Biochemist: How does a nanobody grip a largely helical site where arginines and polar amides are mixed with small hydrophobic patches? Any polar group it covers loses water and needs a new partner. That is the problem posed by the Tlr2469 protein of Thermosynechococcus.

The target is: MKQQQITALLLTATLSGAMAPLSFSAVVLAQATNSAPINIAELVRARNYARQAAERANGGLTRYRAEQSMHGPVRQAPYVRNADGSYTFRILGYRVSNGVPESLPSLETVATVAPDGRTTIDYNGPIRN

The starting nanobody is: EVQLVESGGGVVQPGRSLRLSCAASGFRISSYEMSWVRQAPGKGLEWIGDIYPSGITFYNPSLKSLVTISRDDSTNTLYLQMNSLRAEDTAIYYCAKESQEGRDDSELWGKGTLVTVSS

Modelled complex:
Amino acid sequence: MKQQQITALLLTATLSGAMAPLSFSAVVLAQATNSAPINIAELVRARNYARQAAERANGGLTRYRAEQSMHGPVRQAPYVRNADGSYTFRILGYRVSNGVPESLPSLETVATVAPDGRTTIDYNGPIRN
Amino acid sequence: EVQLVESGGGVVQPGRSLRLSCAASGFRISSYEMSWVRQAPGKGLEWIGDIYPSGITFYNPSLKSLVTISRDDSTNTLYLQMNSLRAEDTAIYYCAKESQEGRDDSELWGKGTLVTVSS
Repeated sequence: MKQQQITALLLTATLSGAMAPLSFSAVVLAQATNSAPINIAELVRARNYARQAAERANGGLTRYRAEQSMHGPVRQAPYVRNADGSYTFRILGYRVSNGVPESLPSLETVATVAPDGRTTIDYNGPIRN
Repeated sequence: EVQLVESGGGVVQPGRSLRLSCAASGFRISSYEMSWVRQAPGKGLEWIGDIYPSGITFYNPSLKSLVTISRDDSTNTLYLQMNSLRAEDTAIYYCAKESQEGRDDSELWGKGTLVTVSS
């Protein structure tokens, strides 16, 4: 019937999926379960601001690269939408030496972007477990 | 008017190369982070790569060996070079100007150019 068209499939896809093939569809499903309807343009802006803040906090692009999910289509970015309308991103990052990013991320930045674009770094340092 | 227009798409055989263009007007591409993104039929958007004002590029790791982003500041044109094309590279290709804190906070996309890789 009509109800299965939406939520049940979305929730199960995000929980049981093999983590390696967390596809663009899984990212979209996660977004749908986290908050009220999303303004995509606002989310794209917030993602870019959070990434740019992480870049600044880690010494710029000669020393840092954010994970792939913080580039390109916003649906891939891991975010939390807060009750006040802000977005929080947990960003894994790579150290860069001589223009070459390391093969594994070693840095973590948590940044929150307010609806007016103000960006706060909540954490910046080694990846936390 | 601020505008991005992609061109250079078309039908191409597997194994061939193709260069796409993105002509910008109303702003200087050398002043902004610029991106290429594609969407294959029935799929979500896939990030290809970025070029920063400094000229530094960063690519989707799965595409890194197949693509090169460059720009010509004298013609205000962004380029995407694609090599060894495969059927899975069939997509609409977009260029984009990224929003930037403390500057222009609006994102701008072109309308896209279709690339069909077909034997």

Structural biologist: All structures and outcomes here are computed predictions, and real binding may differ. Numbering runs sequentially along each chain, without an antibody scheme. Initially, the binder's CDR3 loop lies along the target helix from Val44 to Arg56, CDR1 meets Arg51, CDR2 reaches Leu61 and Arg65, and the framework covers the region around Pro73. Each mutant is compared with the parent, the best design so far.

Biochemist: What does p.Ser106Phe do in CDR3?

Structural biologist: Predicted binding is much weaker. The serine has no lasting target contact, and the mutant cannot be placed reliably, so contacts don't explain the loss.

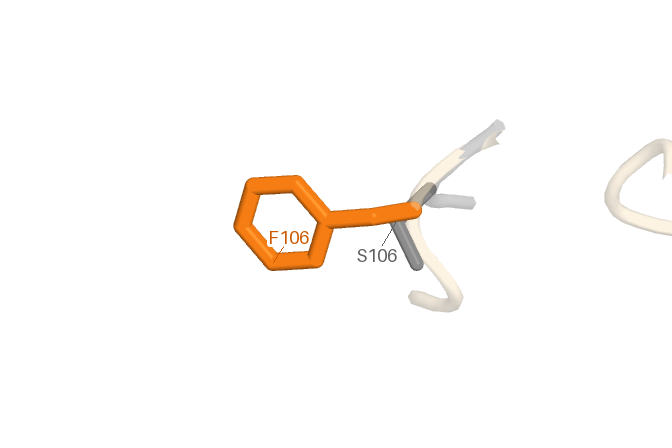
The p.Ser106Phe swap, old side chain gray and new orange, with no target residue (blue in other close-ups) near enough to draw. These views use one predicted model apiece and draw its polar contacts as dashes; a bond that most other predictions lack is treated as absent in the text.

Biochemist: And p.Gln100Asn, in the same loop?

Structural biologist: Predicted affinity falls. The glutamine only grazes target Tyr49 and Gln52. A shorter amide might lose that reach, though the mutant's binding geometry is uncertain.

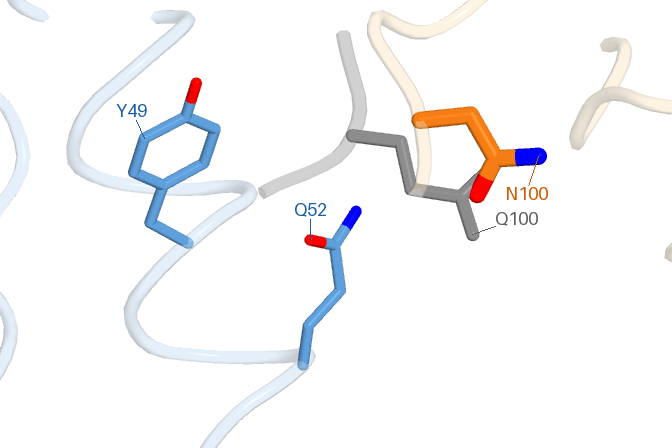
The p.Gln100Asn swap beside target Tyr49 and Gln52.

Biochemist: What about a ring there, p.Gln100His?

Structural biologist: That is also expected to hurt. No dependable complex emerges, but both results suggest that glutamine's length and flexibility suit this spot despite its light contact.

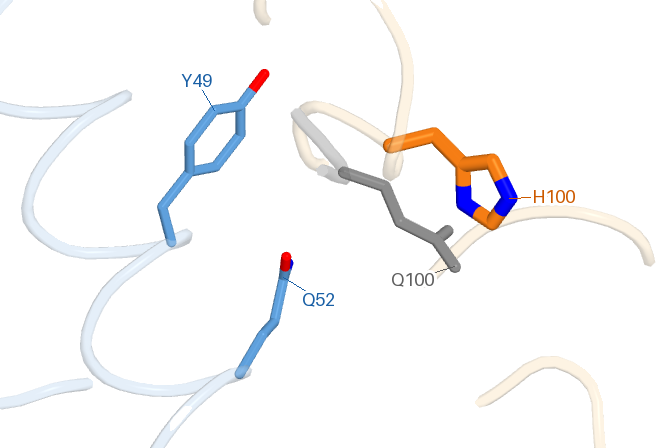
The p.Gln100His swap beside target Tyr49 and Gln52.

Biochemist: How does p.Asp105Trp fare, further along CDR3?

Structural biologist: It is predicted to bind more weakly. The aspartate forms a salt bridge with target Arg45, which a neutral indole cannot replace. Where the tryptophan would sit is unclear.

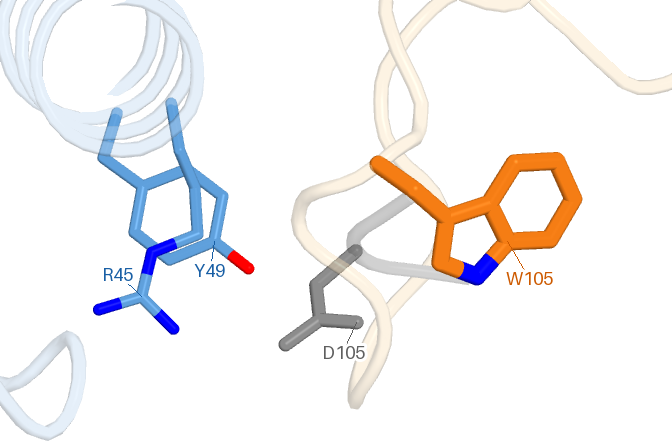
The p.Asp105Trp swap with target Arg45 and Tyr49.

Biochemist: In CDR2, what about p.Tyr52Leu+p.Phe58Tyr?

Structural biologist: Predicted affinity decreases sharply. In the parent, Tyr52 hydrogen-bonds to target Arg51 and Glu55 and rests against Leu61, while binder Phe58 leans on target Arg65. Leucine cannot supply those hydrogen bonds, but with paired swaps and an unsettled structure, neither can be singled out.

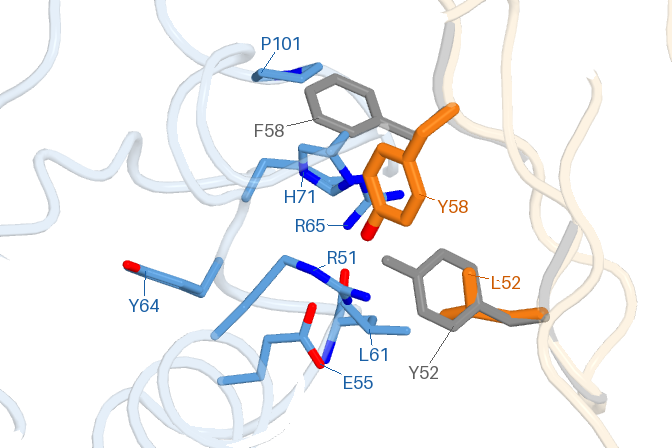
The p.Tyr52Leu+p.Phe58Tyr swaps with target Arg51, Glu55, Leu61 and Arg65.

Biochemist: And p.Glu33Leu+p.Asp105Glu?

Structural biologist: This pair is expected to hurt badly. The parent's Glu33, in CDR1, pairs with target Arg51, and its Asp105 with target Arg45. Leucine removes one charge and glutamate extends the other's reach. Either could matter, and the mutant's placement is too uncertain to tell.

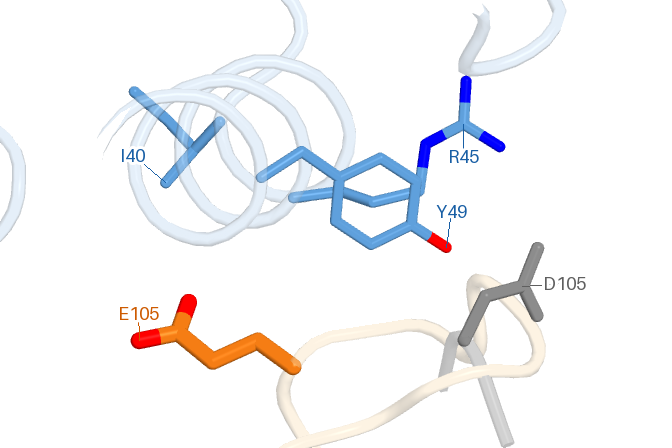
The p.Asp105Glu swap with target Ile40, Arg45 and Tyr49.

Biochemist: What happens with p.Ile56Glu+p.Gln100Asn?

Structural biologist: Predicted binding is far weaker, with no trustworthy arrangement. Binder Ile56, in CDR2, brushes target Leu61. Since p.Gln100Asn alone costs less, a charge beside that leucine probably adds to the damage.

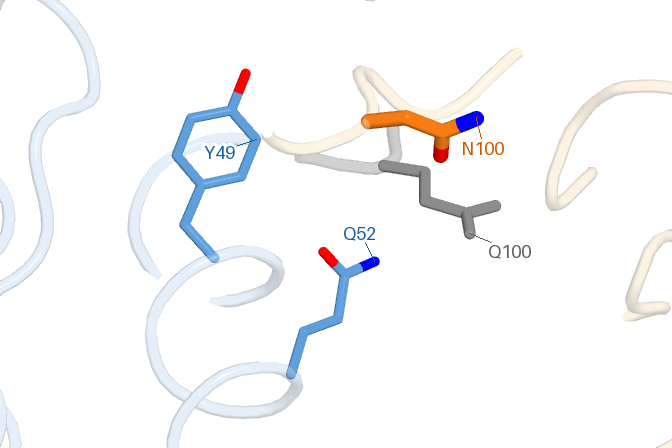
The p.Gln100Asn swap of this pair, with target Tyr49 and Gln52.

Biochemist: How about p.Ile56Pro+p.Asp105Lys?

Structural biologist: Predicted affinity falls steeply. Lysine puts a positive charge where the parent's aspartate pairs with target Arg45, and proline may distort CDR2 near target Leu61. Both are inferences, as the complex is poorly defined.

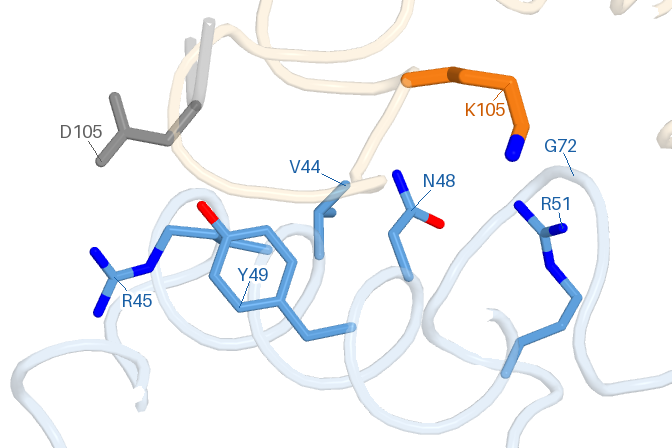
The p.Asp105Lys swap with target Val44, Arg45, Asn48 and Tyr49.

Biochemist: Back in CDR3, what does p.Ser99Asn do?

Structural biologist: The mutant is predicted to bind more weakly. The serine hydrogen-bonds to target Asn48 and has a backbone hydrogen bond with Gln52. A larger amide may fit this network poorly, though its position remains uncertain.

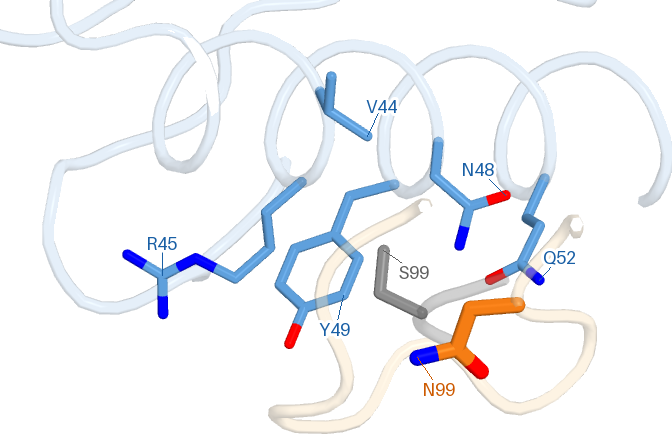
The p.Ser99Asn swap with target Arg45, Asn48 and Gln52.

Biochemist: And p.Ile56Thr+p.Gln100Asn?

Structural biologist: Predicted affinity decreases greatly, again without a reliable structure. Threonine keeps isoleucine's branching but is smaller and more polar. The loss exceeds that of p.Gln100Asn alone, hinting that target Leu61 prefers a hydrocarbon neighbor.

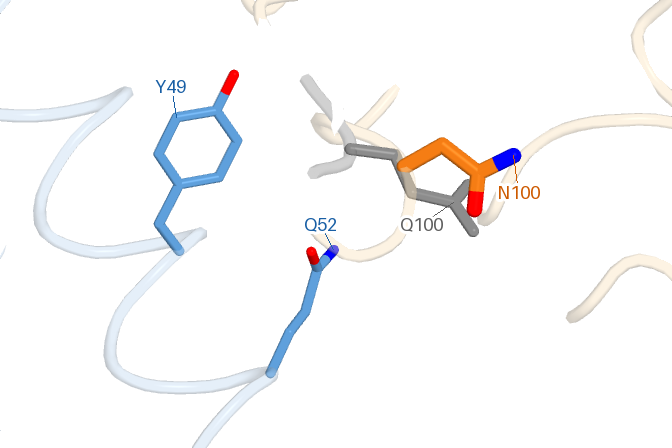
The p.Gln100Asn swap in this mutant, near target Tyr49 and Gln52.

Biochemist: What does p.Phe58Ile do in CDR2?

Structural biologist: Predicted affinity rises, and this becomes the parent. Phenylalanine lies against target Arg65, whereas isoleucine touches both Arg65 and His71, perhaps because a branched chain fits there better than a flat ring. The nanobody shifts, settling its Tyr52 against target Glu55 and its Ile56 against target Leu61, although its Asp50 loses a hydrogen bond to target His71.

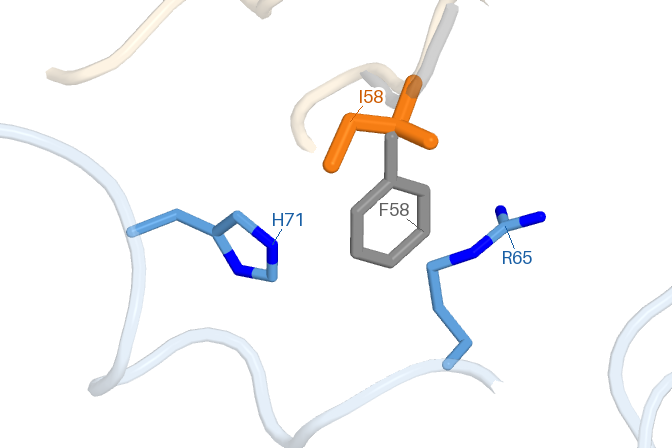
The p.Phe58Ile swap with target Arg65 and His71.

Biochemist: And p.Glu98Thr in CDR3?

Structural biologist: It is predicted to bind more tightly and is carried forward. Glutamate's hydrogen bond to target Asn48 gives way to threonine nestling against that residue. As the binder moves, its Glu107 hydrogen-bonds to target Asn48 and contacts Val44, and its Asp50 regains the bond to target His71. The shorter side chain may leave room for this adjustment.

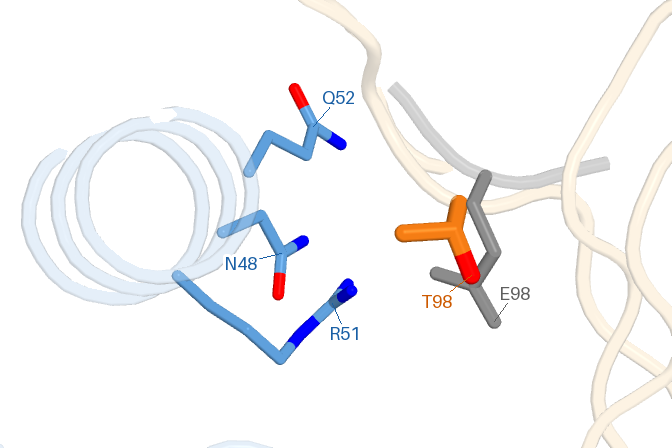
The p.Glu98Thr swap with target Asn48, Arg51 and Gln52.

Biochemist: Next door, what about p.Ser99Met?

Structural biologist: Predicted binding is weaker. Methionine reaches target Val44 and Arg45 and keeps the backbone bond with Gln52, but gives up serine's hydrogen bond to Asn48. The binder shifts, its Thr98 and Glu107 lose target Asn48, and Glu107 also leaves target Val44. Together with the asparagine result, this suggests that the position needs something small.

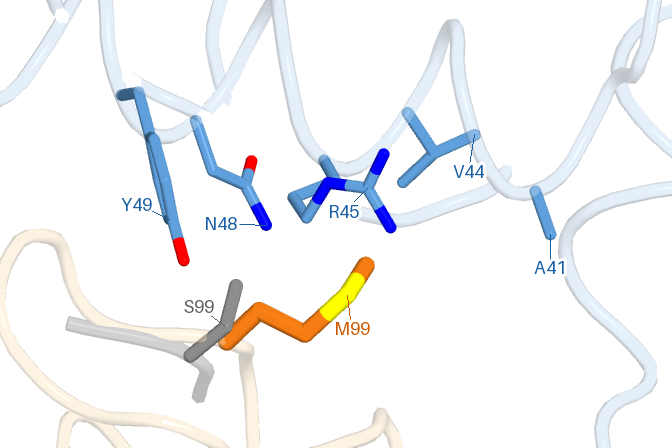
The p.Ser99Met swap with target Val44, Arg45 and Asn48.

Biochemist: How does p.Arg103Ala fare?

Structural biologist: Predicted affinity is essentially unchanged, so the parent stays. Although the binder repositions, neither side chain at this CDR3 position steadily engages the target, which probably explains the indifference.

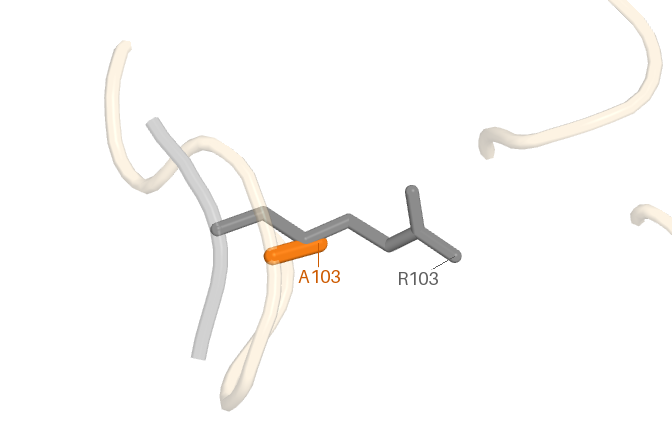
The p.Arg103Ala swap, with no target residue near enough to draw.

Biochemist: What about p.Ile56Val+p.Ser106Phe?

Structural biologist: Predicted affinity increases, and both swaps join the parent. Valine preserves the hydrophobic contact with target Leu61. Phenylalanine, replacing an unengaged serine, lies across target Ala41, Glu42 and Arg45. Yet p.Ser106Phe alone is expected to hurt the starting design badly. The swaps at binder positions 58 and 98, or the accompanying valine, may let the ring fit, so neither member of this pair earns sole credit.

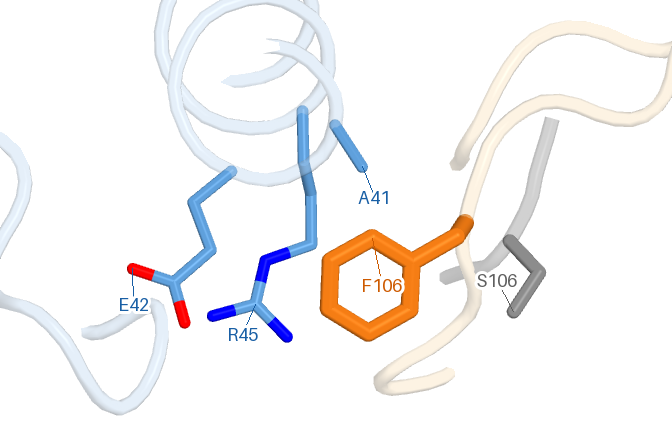
The p.Ser106Phe swap with target Ala41, Glu42 and Arg45.

Biochemist: And p.Glu101Ser+p.Asp104Ser in CDR3?

Structural biologist: That mutant is predicted to bind much more weakly. The parent's Glu101 forms a salt bridge with target Arg56, hydrogen-bonds to Thr119 and rests on Tyr49. Its Asp104 now pairs with target Arg45. Short, neutral serines cannot replace these salt bridges, a likely cause, though the mutant has no dependable placement and the swaps' effects cannot be separated.

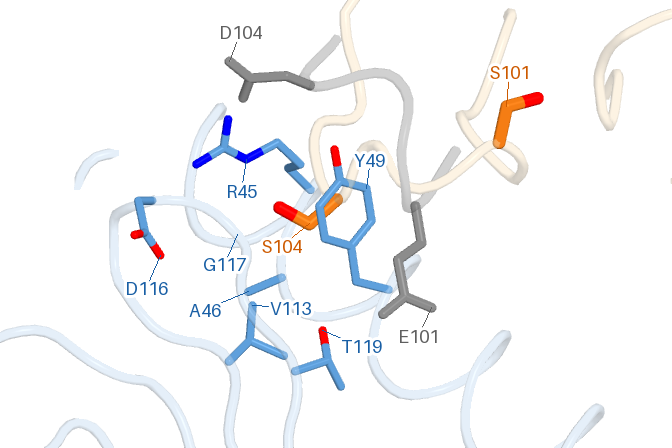
The p.Glu101Ser+p.Asp104Ser swaps with target Arg45, Tyr49 and Thr119.

Biochemist: What does p.Phe106Met+p.Glu107Leu do?

Structural biologist: Predicted affinity falls sharply. Methionine loses the ring's contacts with target Ala41, Glu42 and Arg45. Leucine still touches target Val44, but its side chain cannot hydrogen-bond to Asn48. The binder shifts, and its Thr98 and Ser99 also let go of that asparagine. Both swaps plausibly contribute.

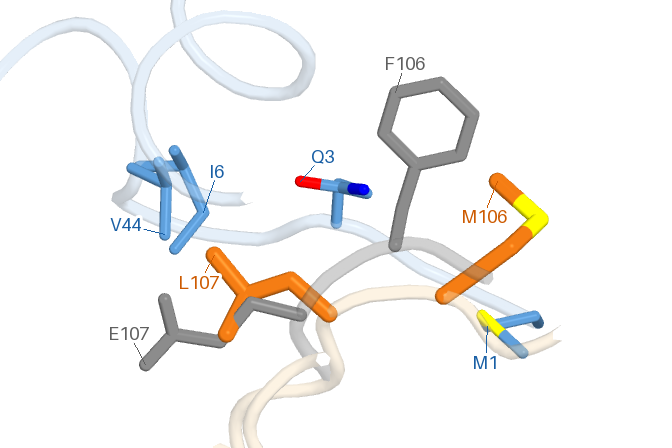
The p.Phe106Met+p.Glu107Leu swaps with target Met1, Gln3, Ile6 and Val44.

Biochemist: Which design ranks highest overall?

Structural biologist: The one carrying p.Ile56Val+p.Phe58Ile+p.Glu98Thr+p.Ser106Phe. Its predicted binding is much stronger than the starting design's, and its interface is modelled with confidence.

Its sequence is: EVQLVESGGGVVQPGRSLRLSCAASGFRISSYEMSWVRQAPGKGLEWIGDIYPSGVTIYNPSLKSLVTISRDDSTNTLYLQMNSLRAEDTAIYYCAKTSQEGRDDFELWGKGTLVTVSS

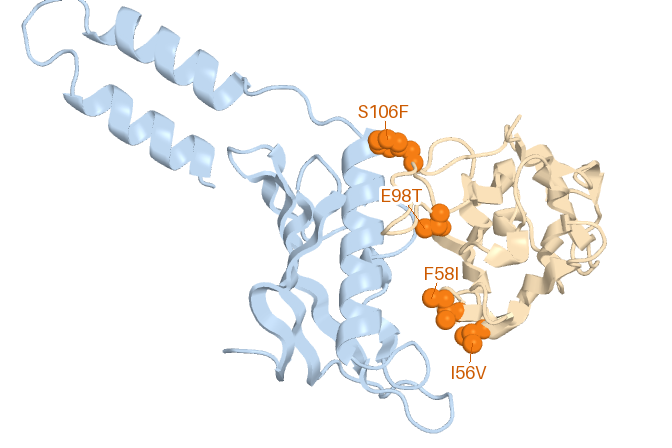
The final complex, target pale blue and binder pale orange, with side chains that differ from the start as orange spheres.

Biochemist: So what does this target want from a binder?

Structural biologist: The predictions favor acids facing its arginines: binder Glu33, Glu101 and Asp104 opposite target Arg51, Arg56 and Arg45, respectively, with Asp104 filling the role that binder Asp105 has initially. Around target Asn48, they favor the binder's compact Thr98 and Ser99, plus a hydrogen bond from Glu107.

Shape matters around that polar center. Binder Val56 meets target Leu61, binder Ile58 meets target Arg65 and His71, and framework Leu45 and Trp47 cover the target's His71 to Pro73 loop. Binder Tyr52 supplies both a ring and hydrogen bonds to target Arg51 and Glu55. Binder Phe106 suits the patch near target Ala41, but is favored only alongside the other retained swaps.

The predictions argue against removing or reversing the interface's acidic charges, enlarging binder Ser99, or replacing its Gln100 with asparagine or histidine. More tentatively, since the evidence comes from paired swaps, they disfavor a polar residue or proline at binder position 56.